# Side-chain recognition between a nanobody and a bacterial transcriptional regulator

The target is a bacterial transcriptional regulator. Its binding site is a largely helical surface on which hydrophobic side chains lie among charged and polar ones.

Target sequence: MSITRNFKETINARVQREPEFAKALLDEAASLFLNGEPETARLILRDLVNATTGFEKLASETSLPSKSLHRMLSAKGNPTMNNLTAIFTVLRKQLNVNLEVHTVSSS

Starting nanobody: QLQLVESGGGLVQAGGSLRLSCTASGSQHVTGWFRQGPGKEREFVAVIGGVAGRQYYVDSVKGRFTISRDNAKNTLYLQMNSLKSEDTAVYYCAAPVKVEVNLLYWGKGTRVTVSS

Folding the sequences together gives this model.
Amino acid sequence: MSITRNFKETINARVQREPEFAKALLDEAASLFLNGEPETARLILRDLVNATTGFEKLASETSLPSKSLHRMLSAKGNPTMNNLTAIFTVLRKQLNVNLEVHTVSSS
Amino acid sequence: QLQLVESGGGLVQAGGSLRLSCTASGSQHVTGWFRQGPGKEREFVAVIGGVAGRQYYVDSVKGRFTISRDNAKNTLYLQMNSLKSEDTAVYYCAAPVKVEVNLLYWGKGTRVTVSS
């Protein structure tokens, strides 16, 4: 009955069909890092990597081992700022976007 | 478990306007609207970020639809203007659950019919 009203779908499957959704997820991941929610941000980036470049291409582009990238983007990961920047650079170029930052009132 | 409830659908003439609402049982980081027309796959319409509030739209609705959110009410809106017959669809609210960020939940949908 009401059990099917909240259908579940992996973000991976949706991102592959919806490039604007992928761009929105990249935007949200960056925003979450800047606003103190890095665990959620890392998991969004993991899902984006799986749905776009994959970890092998990401490893090639960043010159980092694929297993290390998996750990960095896990719930308990702790990537360096340089490694995080490299990951964002690959994703930004893959999606053909630049990221823009604006302050808003926190109220 | 996340609950998403859409409302505001109905019958409207081409060129008209409707405003859809989606009330969520909890806050979300990225939320958006998808739609499924008769005999078609469910397609992306619009999404809004939870932190910066940046909006993304499918090309076919840019300039006509506006997505917004009222965080105090946990309510997502889709203002649909200049409606066309091809906008006829069931409109679904969708959001990832924060604790299960790899999952996307859907509401039951609200039907929009645009007549000529």
């Amino acid at each position: 009955m009401s059990i099917t009203r909240n259908f579940k779908e992996t973000i991976n499957a949706r991102v592959q069909r919806e490039p604007e959704f992928a761009k929105a997820l990249l935007d949200e991941a960056a925003s979450l890092f800047l606003n103190g929610e890095p665990e959620t941000a890392r998991l969004i980036l993991r899902d984006l990597v799986n749905a776009t470049t994959g970890f092998e291409k990401l490893a090639s582009e960043t010159s980092l081992p694929s297993k290390s990238l998996h750990r960095m983007l896990s719930a308990k990961g702790n990537p360096t700022m340089n490694n995080l920047t490299a990951i964002f650079t690959v994703l930004r170029k893959q999606l053909n976007v630049n990221l823009e930052v604006h302050t808003v009132s926190s109220s | 478990q996340l609950q998403l409830v859409e409302s505001g659908g109905g019958l409207v003439q081409a060129g008209g306007s409707l405003r859809l609402s989606c009330t969520a049982s909890g806050s979300q980081h990225v939320t958006g609207w998808f739609r499924q027309g008769p005999g078609k796959e469910r397609e992306f319409v619009a999404v809004i970020g939870g932190v910066a509030g940046r909006q993304y739209y499918v090309d076919s609705v840019k300039g006509r639809f506006t997505i917004s959110r009222d965080n105090a009410k946990n309510t997502l809106y889709l203002q649909m203007n200049s409606l066309k017959s091809e906008d006829t669809a069931v409109y679904y609210c969708a959001a990832p659950v924060k604790v299960e960020v790899n999952l996307l939940y859907w509401g039951k949908g609200t039907r929009v019919t645009v007549s000529s």

Nothing here is measured: the structures and all effects on binding are computed predictions. Residues are numbered sequentially along each chain, with no antibody scheme, and belong to the nanobody unless identified as the target's. Each trial is compared with the working design, the best variant so far.

## 1. V101->I + Y105->F

V101 rests against target L43, and Y105 against target N6 and K8. Mutating them to isoleucine and phenylalanine leaves predicted affinity about the same. I101 keeps its contact, while F105 only grazes target R5, F7 and K8. The added methyl group and lost hydroxyl seem to offer no net benefit, and neither mutation is kept.

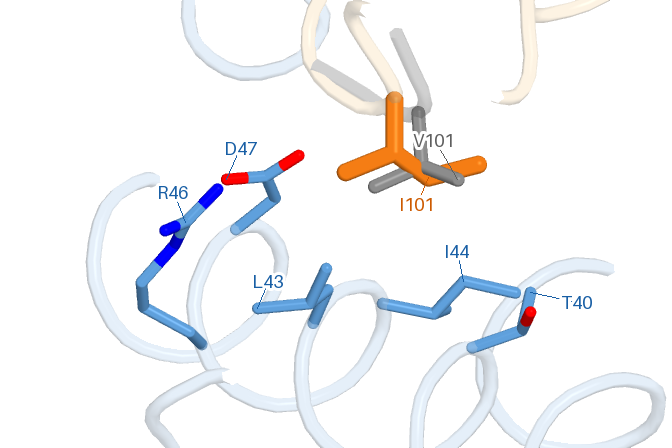
V101->I near target L43, I44 and R46, with the old side chain gray, the new one orange and target residues blue. In every panel, a dashed line is a polar contact in that particular model; some don't hold up in repeat predictions, and the text doesn't count them.

## 2. Y105->W

The tyrosine lying against target N6 and K8 becomes tryptophan. This mutation is predicted to be harmless, but brings no gain. The larger ring meets the same two residues, suggesting that extra aromatic surface finds little use here. The starting nanobody remains the working design.

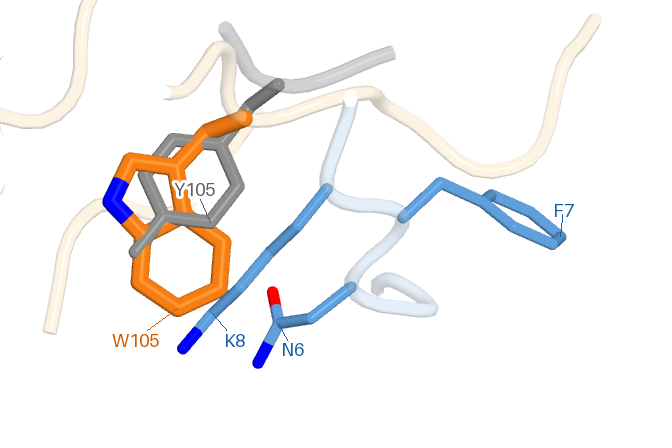
Y105->W beside target N6, F7 and K8.

## 3. G50->P

Proline replaces G50, whose backbone hydrogen-bonds to target E28. The variant is expected to be a weaker binder and is set aside. It cannot be placed reliably on the target, so its contacts are unknown. Proline lacks an amide hydrogen and restricts the backbone, either of which could disrupt the bond.

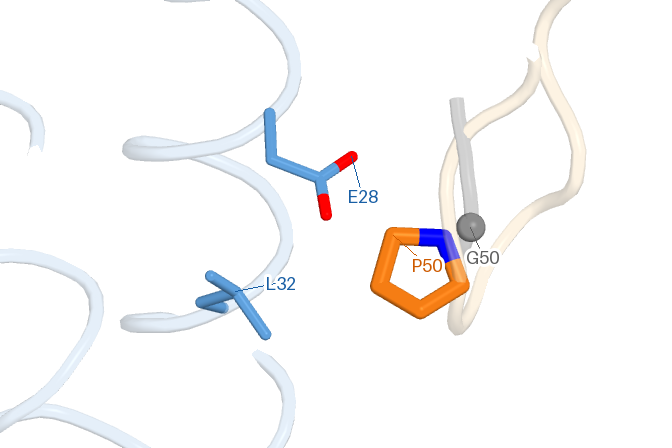
G50->P near target E28 and L32.

## 4. K98->L

K98, which has no stable contact with the target, becomes leucine. Predicted affinity rises, and this variant becomes the working design. L98 nestles against target L43 and I44, while its backbone hydrogen-bonds to target R46. Those two hydrophobic side chains probably suit leucine better than lysine, whose charge is costly to remove from water.

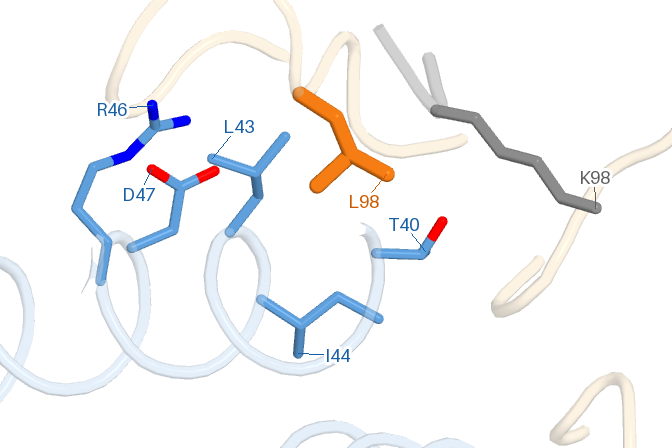
K98->L near target L43, I44 and R46, with the earlier binder laid onto the new pose.

## 5. L103->P

In the working design, L103 touches target T10. With proline there, the nanobody is predicted to bind more weakly, so leucine stays. P103 only brushes target K8, and L98 loses its contact with target L43 and its bond to target R46. A constrained backbone may displace other residues in the same loop.

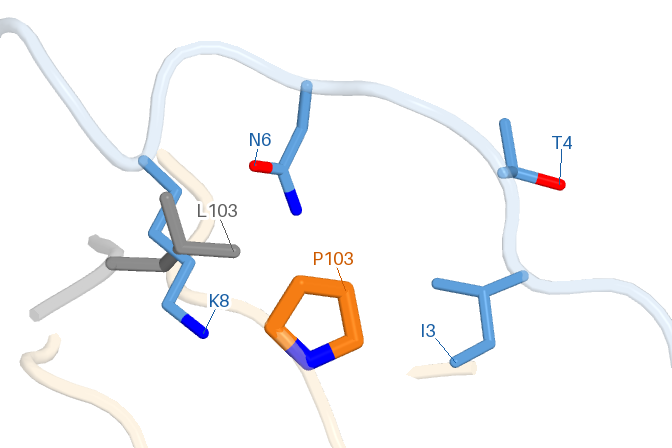
L103->P near target N6 and K8, with the earlier binder laid onto the new pose.

## 6. V51->I + N102->H

V51 contacts target E28, S31, L32 and N35. N102 touches target I11 and N50 and makes backbone hydrogen bonds to target I11 and D47. The two mutations together are predicted to weaken binding and are dropped. I51 loses target E28, and H102 loses target N50 while still bonding to target I11 and D47. The hold of L98 also loosens. Either larger side chain could be responsible.

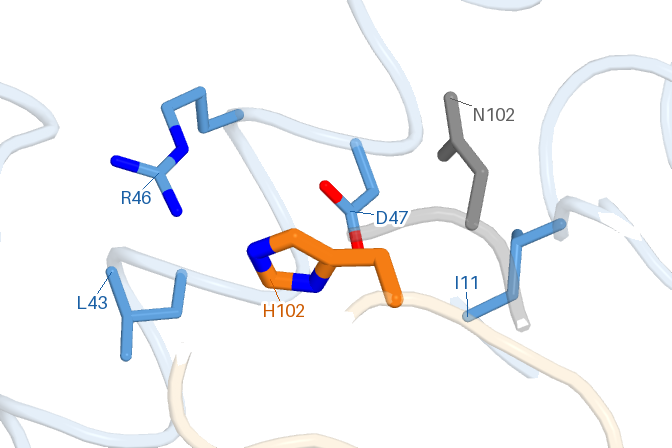
N102->H near target I11, R46 and D47, with the earlier binder laid onto the new pose.

## 7. N102->Q

This mutation adds one methylene to the asparagine lying among target I11, D47 and N50. Predicted affinity falls, and the working design stands. Q102 retains only the backbone bond to target I11. Since the amide group is unchanged, the extra length is the likely difficulty.

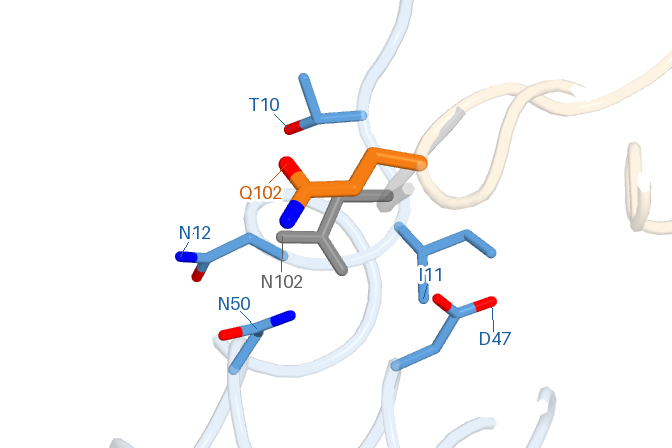
N102->Q among target I11, D47 and N50.

## 8. Y56->L + L104->H

Y56 lies along target E20, K23 and A24 and hydrogen-bonds to target D27. L104 contacts target I11 and F21, with a backbone bond to target E9. The double mutant is expected to be a much weaker binder and is discarded. L56 keeps the packing but loses the hydrogen bond, and H104 loses target F21. Both the missing hydroxyl and the reduced hydrophobic contact may contribute.

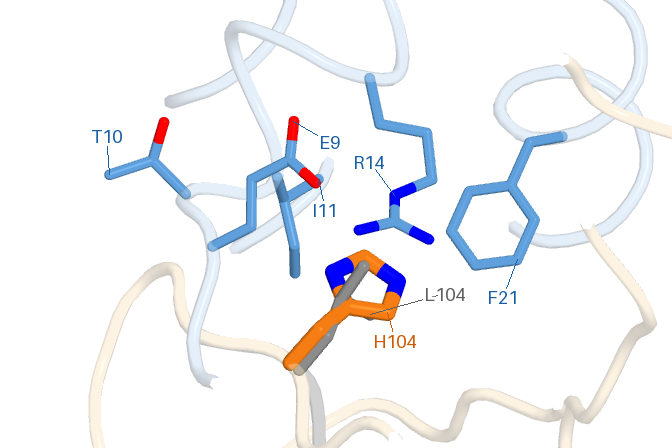
L104->H near target E9, I11 and F21.

## 9. E100->N + N102->H

E100 forms a salt bridge with target K8, while N102 engages target I11, D47 and N50. Changing both is predicted to be harmful, and neither mutation is retained. N100 barely reaches target R46 and D47, H102 holds only target D47, and L98 leaves its hydrophobic patch. The cost seems to be spread along the loop.

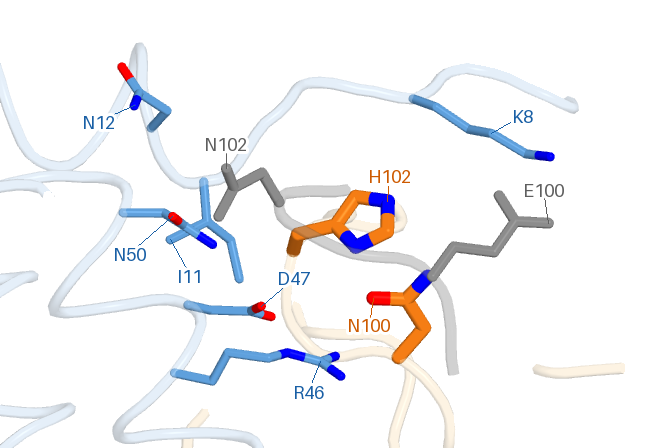
E100->N + N102->H near target K8, I11, R46 and D47.

## 10. N102->D + L103->M

N102, beside target I11, D47 and N50, becomes aspartate, and L103, against target T10, becomes methionine. The variant is predicted to bind more tightly and becomes the working design. D102 hydrogen-bonds to target N50 and, through its backbone, to target Q16 and D47, despite the latter's like charge. M103 skims target N12 and Q16, and E41 gains a salt bridge with target R14. The new polar contacts may outweigh the repulsion, though neither mutation can be credited alone.

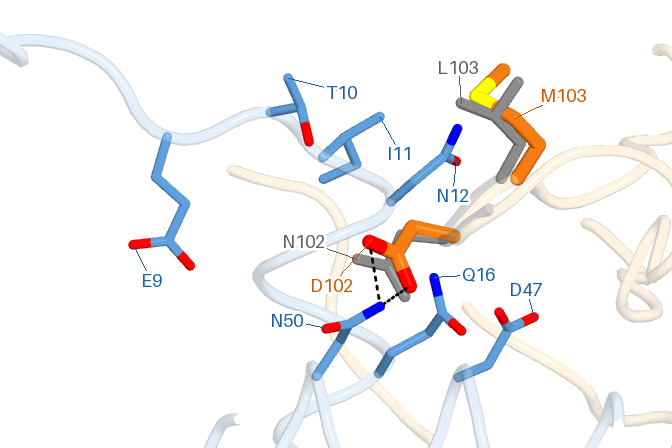
N102->D + L103->M near target N12, Q16, D47 and N50.

## 11. V51->I + D102->H

V51 now contacts target E28, S31 and L32, and D102 bonds to target Q16, D47 and N50. When both are enlarged, predicted affinity falls sharply, so the pair is rejected. The nanobody shifts: I51 touches only target N35, H102 bonds to target I11 and D47, and E41 and R42 lose their bonds to target R14. The added bulk may be incompatible with the previous pose.

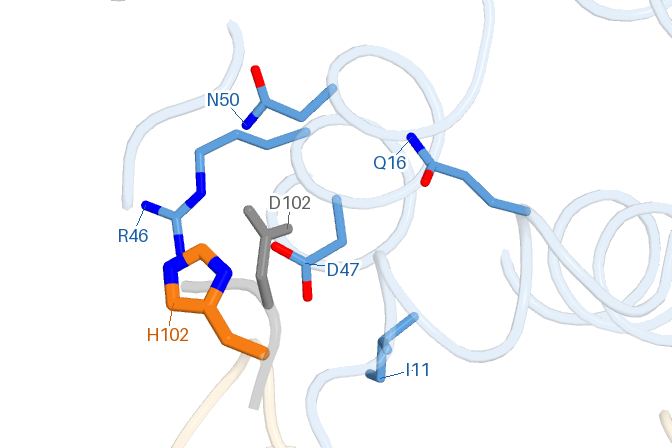
D102->H near target I11, Q16, D47 and N50.

## 12. G49->T + D102->N

G49 scarcely reaches target E28, while D102 bonds to target Q16, D47 and N50. Threonine at the first position and a return to asparagine at the second are predicted to strengthen binding, and both enter the working design. T49 sits against target A24 and D27. N102 keeps the same three partners and adds hydrogen bonds to target Q16 and the backbone of target D47. New packing and relief of charge repulsion are both plausible causes.

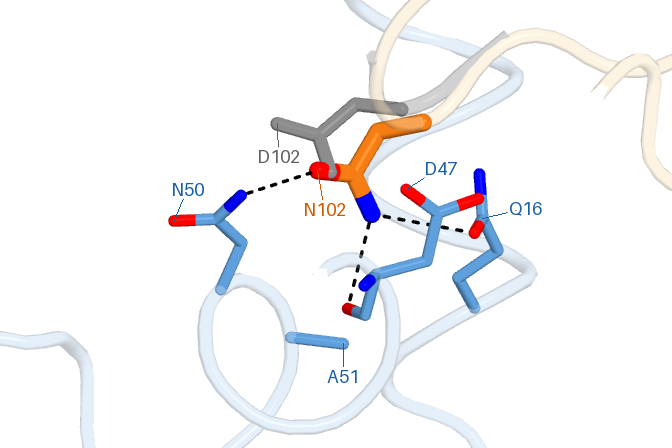
D102->N among target Q16, D47 and N50.

## 13. E100->D + M103->F

E100 only grazes target R46, as M103 does target E9, N12 and Q16. With aspartate and phenylalanine in their places, the nanobody is predicted to bind far more weakly, and neither is kept. D100 remains peripheral, F103 leans on target K8, and L98 loses target L43 and R46. Lightly contacting residues may still govern how the loop sits.

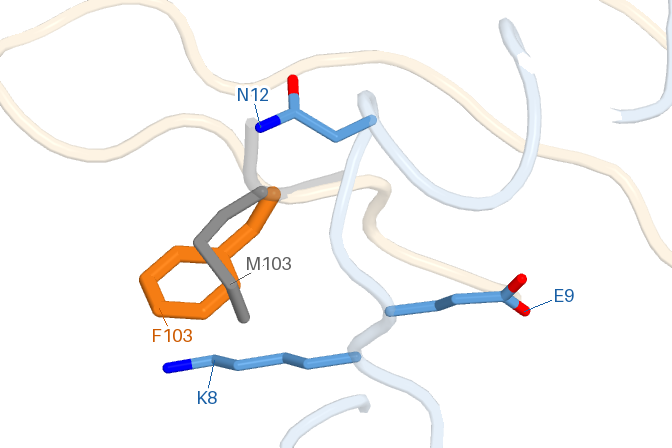
M103->F near target K8, E9 and N12.

## 14. L98->Y + E100->D

L98 lies against target L43 and I44 and bonds to target R46, which E100 brushes. This pair of mutations is predicted to weaken binding and is dropped. In a shifted pose, Y98 keeps target I44 and R46 but loses target L43, and D100 has no steady partner. The ring may fit the patch poorly, although D100, also present in the preceding trial, could be at fault.

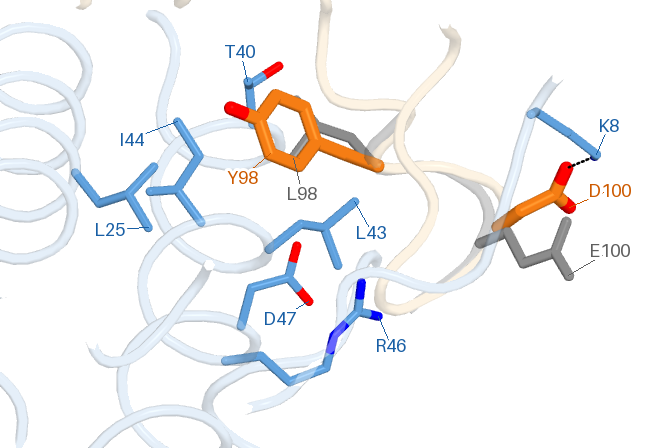
L98->Y + E100->D near target L43, I44 and R46.

## 15. R54->Y + L98->I

R54 forms a salt bridge with target D27, and L98 engages target L43, I44 and R46. Predicted affinity falls steeply with the two mutations, leaving the working design unchanged. I98 preserves leucine's contacts and adds target T40, whereas Y54 touches target D27 without pairing with its charge. The lost salt bridge is the likelier cause, but the trial does not isolate it.

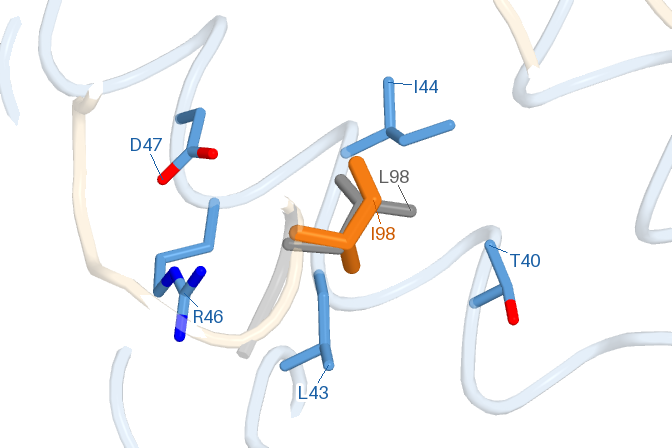
L98->I near target T40, L43, I44 and R46.

## 16. Y56->W + N102->T

Y56 covers target E20, K23, A24 and D27, hydrogen-bonding to the last, while N102 links target Q16, D47 and N50. The double mutant is expected to be a far weaker binder and is set aside. W56 keeps the packing without the hydrogen bond. T102 bonds to target R46 and D47 but gives up target Q16 and N50. Precise placement of polar groups may matter at both positions.

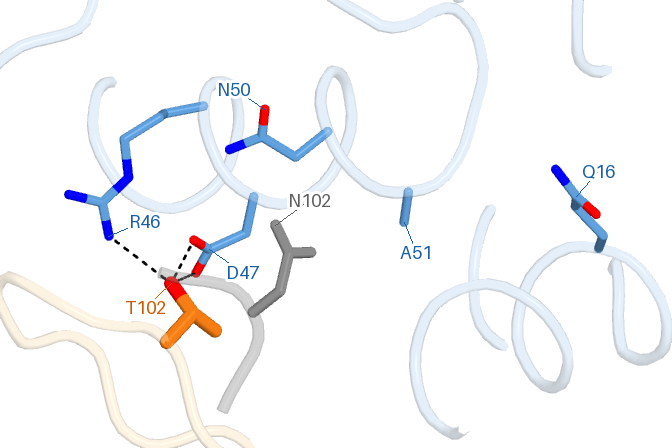
N102->T near target Q16, R46, D47 and N50.

## 17. L98->S

Serine replaces the leucine seated on target L43 and I44. The mutation is predicted to be very harmful, so leucine stays. S98 makes no lasting contact, and the nanobody shifts. Like lysine, serine probably lacks the compact hydrophobic surface that this patch needs.

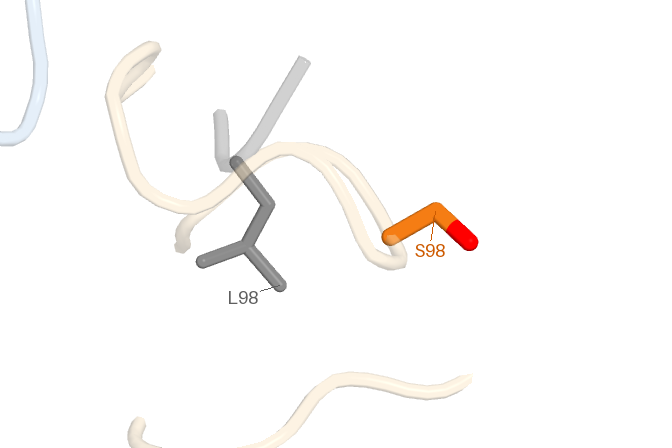
L98->S, with the earlier binder laid onto the new pose.

## 18. P96->L

P96, in glancing contact with target L25, becomes leucine. The variant is predicted to bind more weakly and is not kept. L96 makes the same faint contact, but the pose shifts, and H29 and V30 lose some packing. The local contact does not explain the result; proline may help to shape the loop.

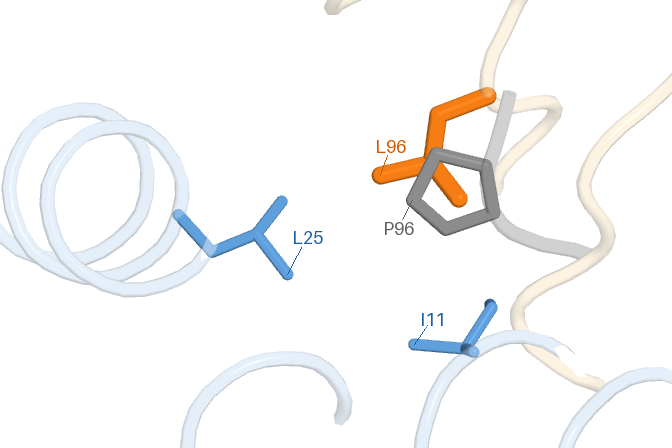
P96->L near target I11 and L25.

## What the target asks of a binder

The best design is that of trial 12, which differs from the start by G49->T + K98->L + L103->M and is predicted to bind far more tightly.

Final sequence: QLQLVESGGGLVQAGGSLRLSCTASGSQHVTGWFRQGPGKEREFVAVITGVAGRQYYVDSVKGRFTISRDNAKNTLYLQMNSLKSEDTAVYYCAAPVLVEVNMLYWGKGTRVTVSS

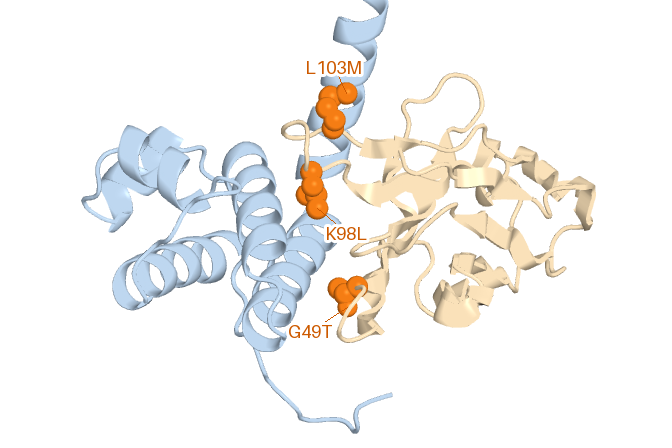
The final complex, with the target pale blue, the nanobody pale orange and side chains that differ from the start as orange spheres.

The predictions most clearly favor an aliphatic side chain at nanobody position 98, with leucine against target L43 and I44. At position 102 they favor a short hydrogen-bonding residue among target Q16, D47 and N50, asparagine in the best design.

Along the target helix from E20 to L32, the favored nanobody places V30, F34, F44 and V47 around target F21. It meets target D27 with the charge of R54, the hydroxyl of Y56 and the packing of T49, and target E28 with the backbone of G50 and V51. Support for the side chains at positions 49, 54, 56 and 103 comes from paired mutations, so their individual worth is uncertain.

The predictions disfavor lysine or serine at 98, glutamine at 102, proline at 50 or 103, and leucine in place of P96. Histidine or threonine at 102 also fares poorly in every pairing tried, and a larger ring at 105 adds nothing.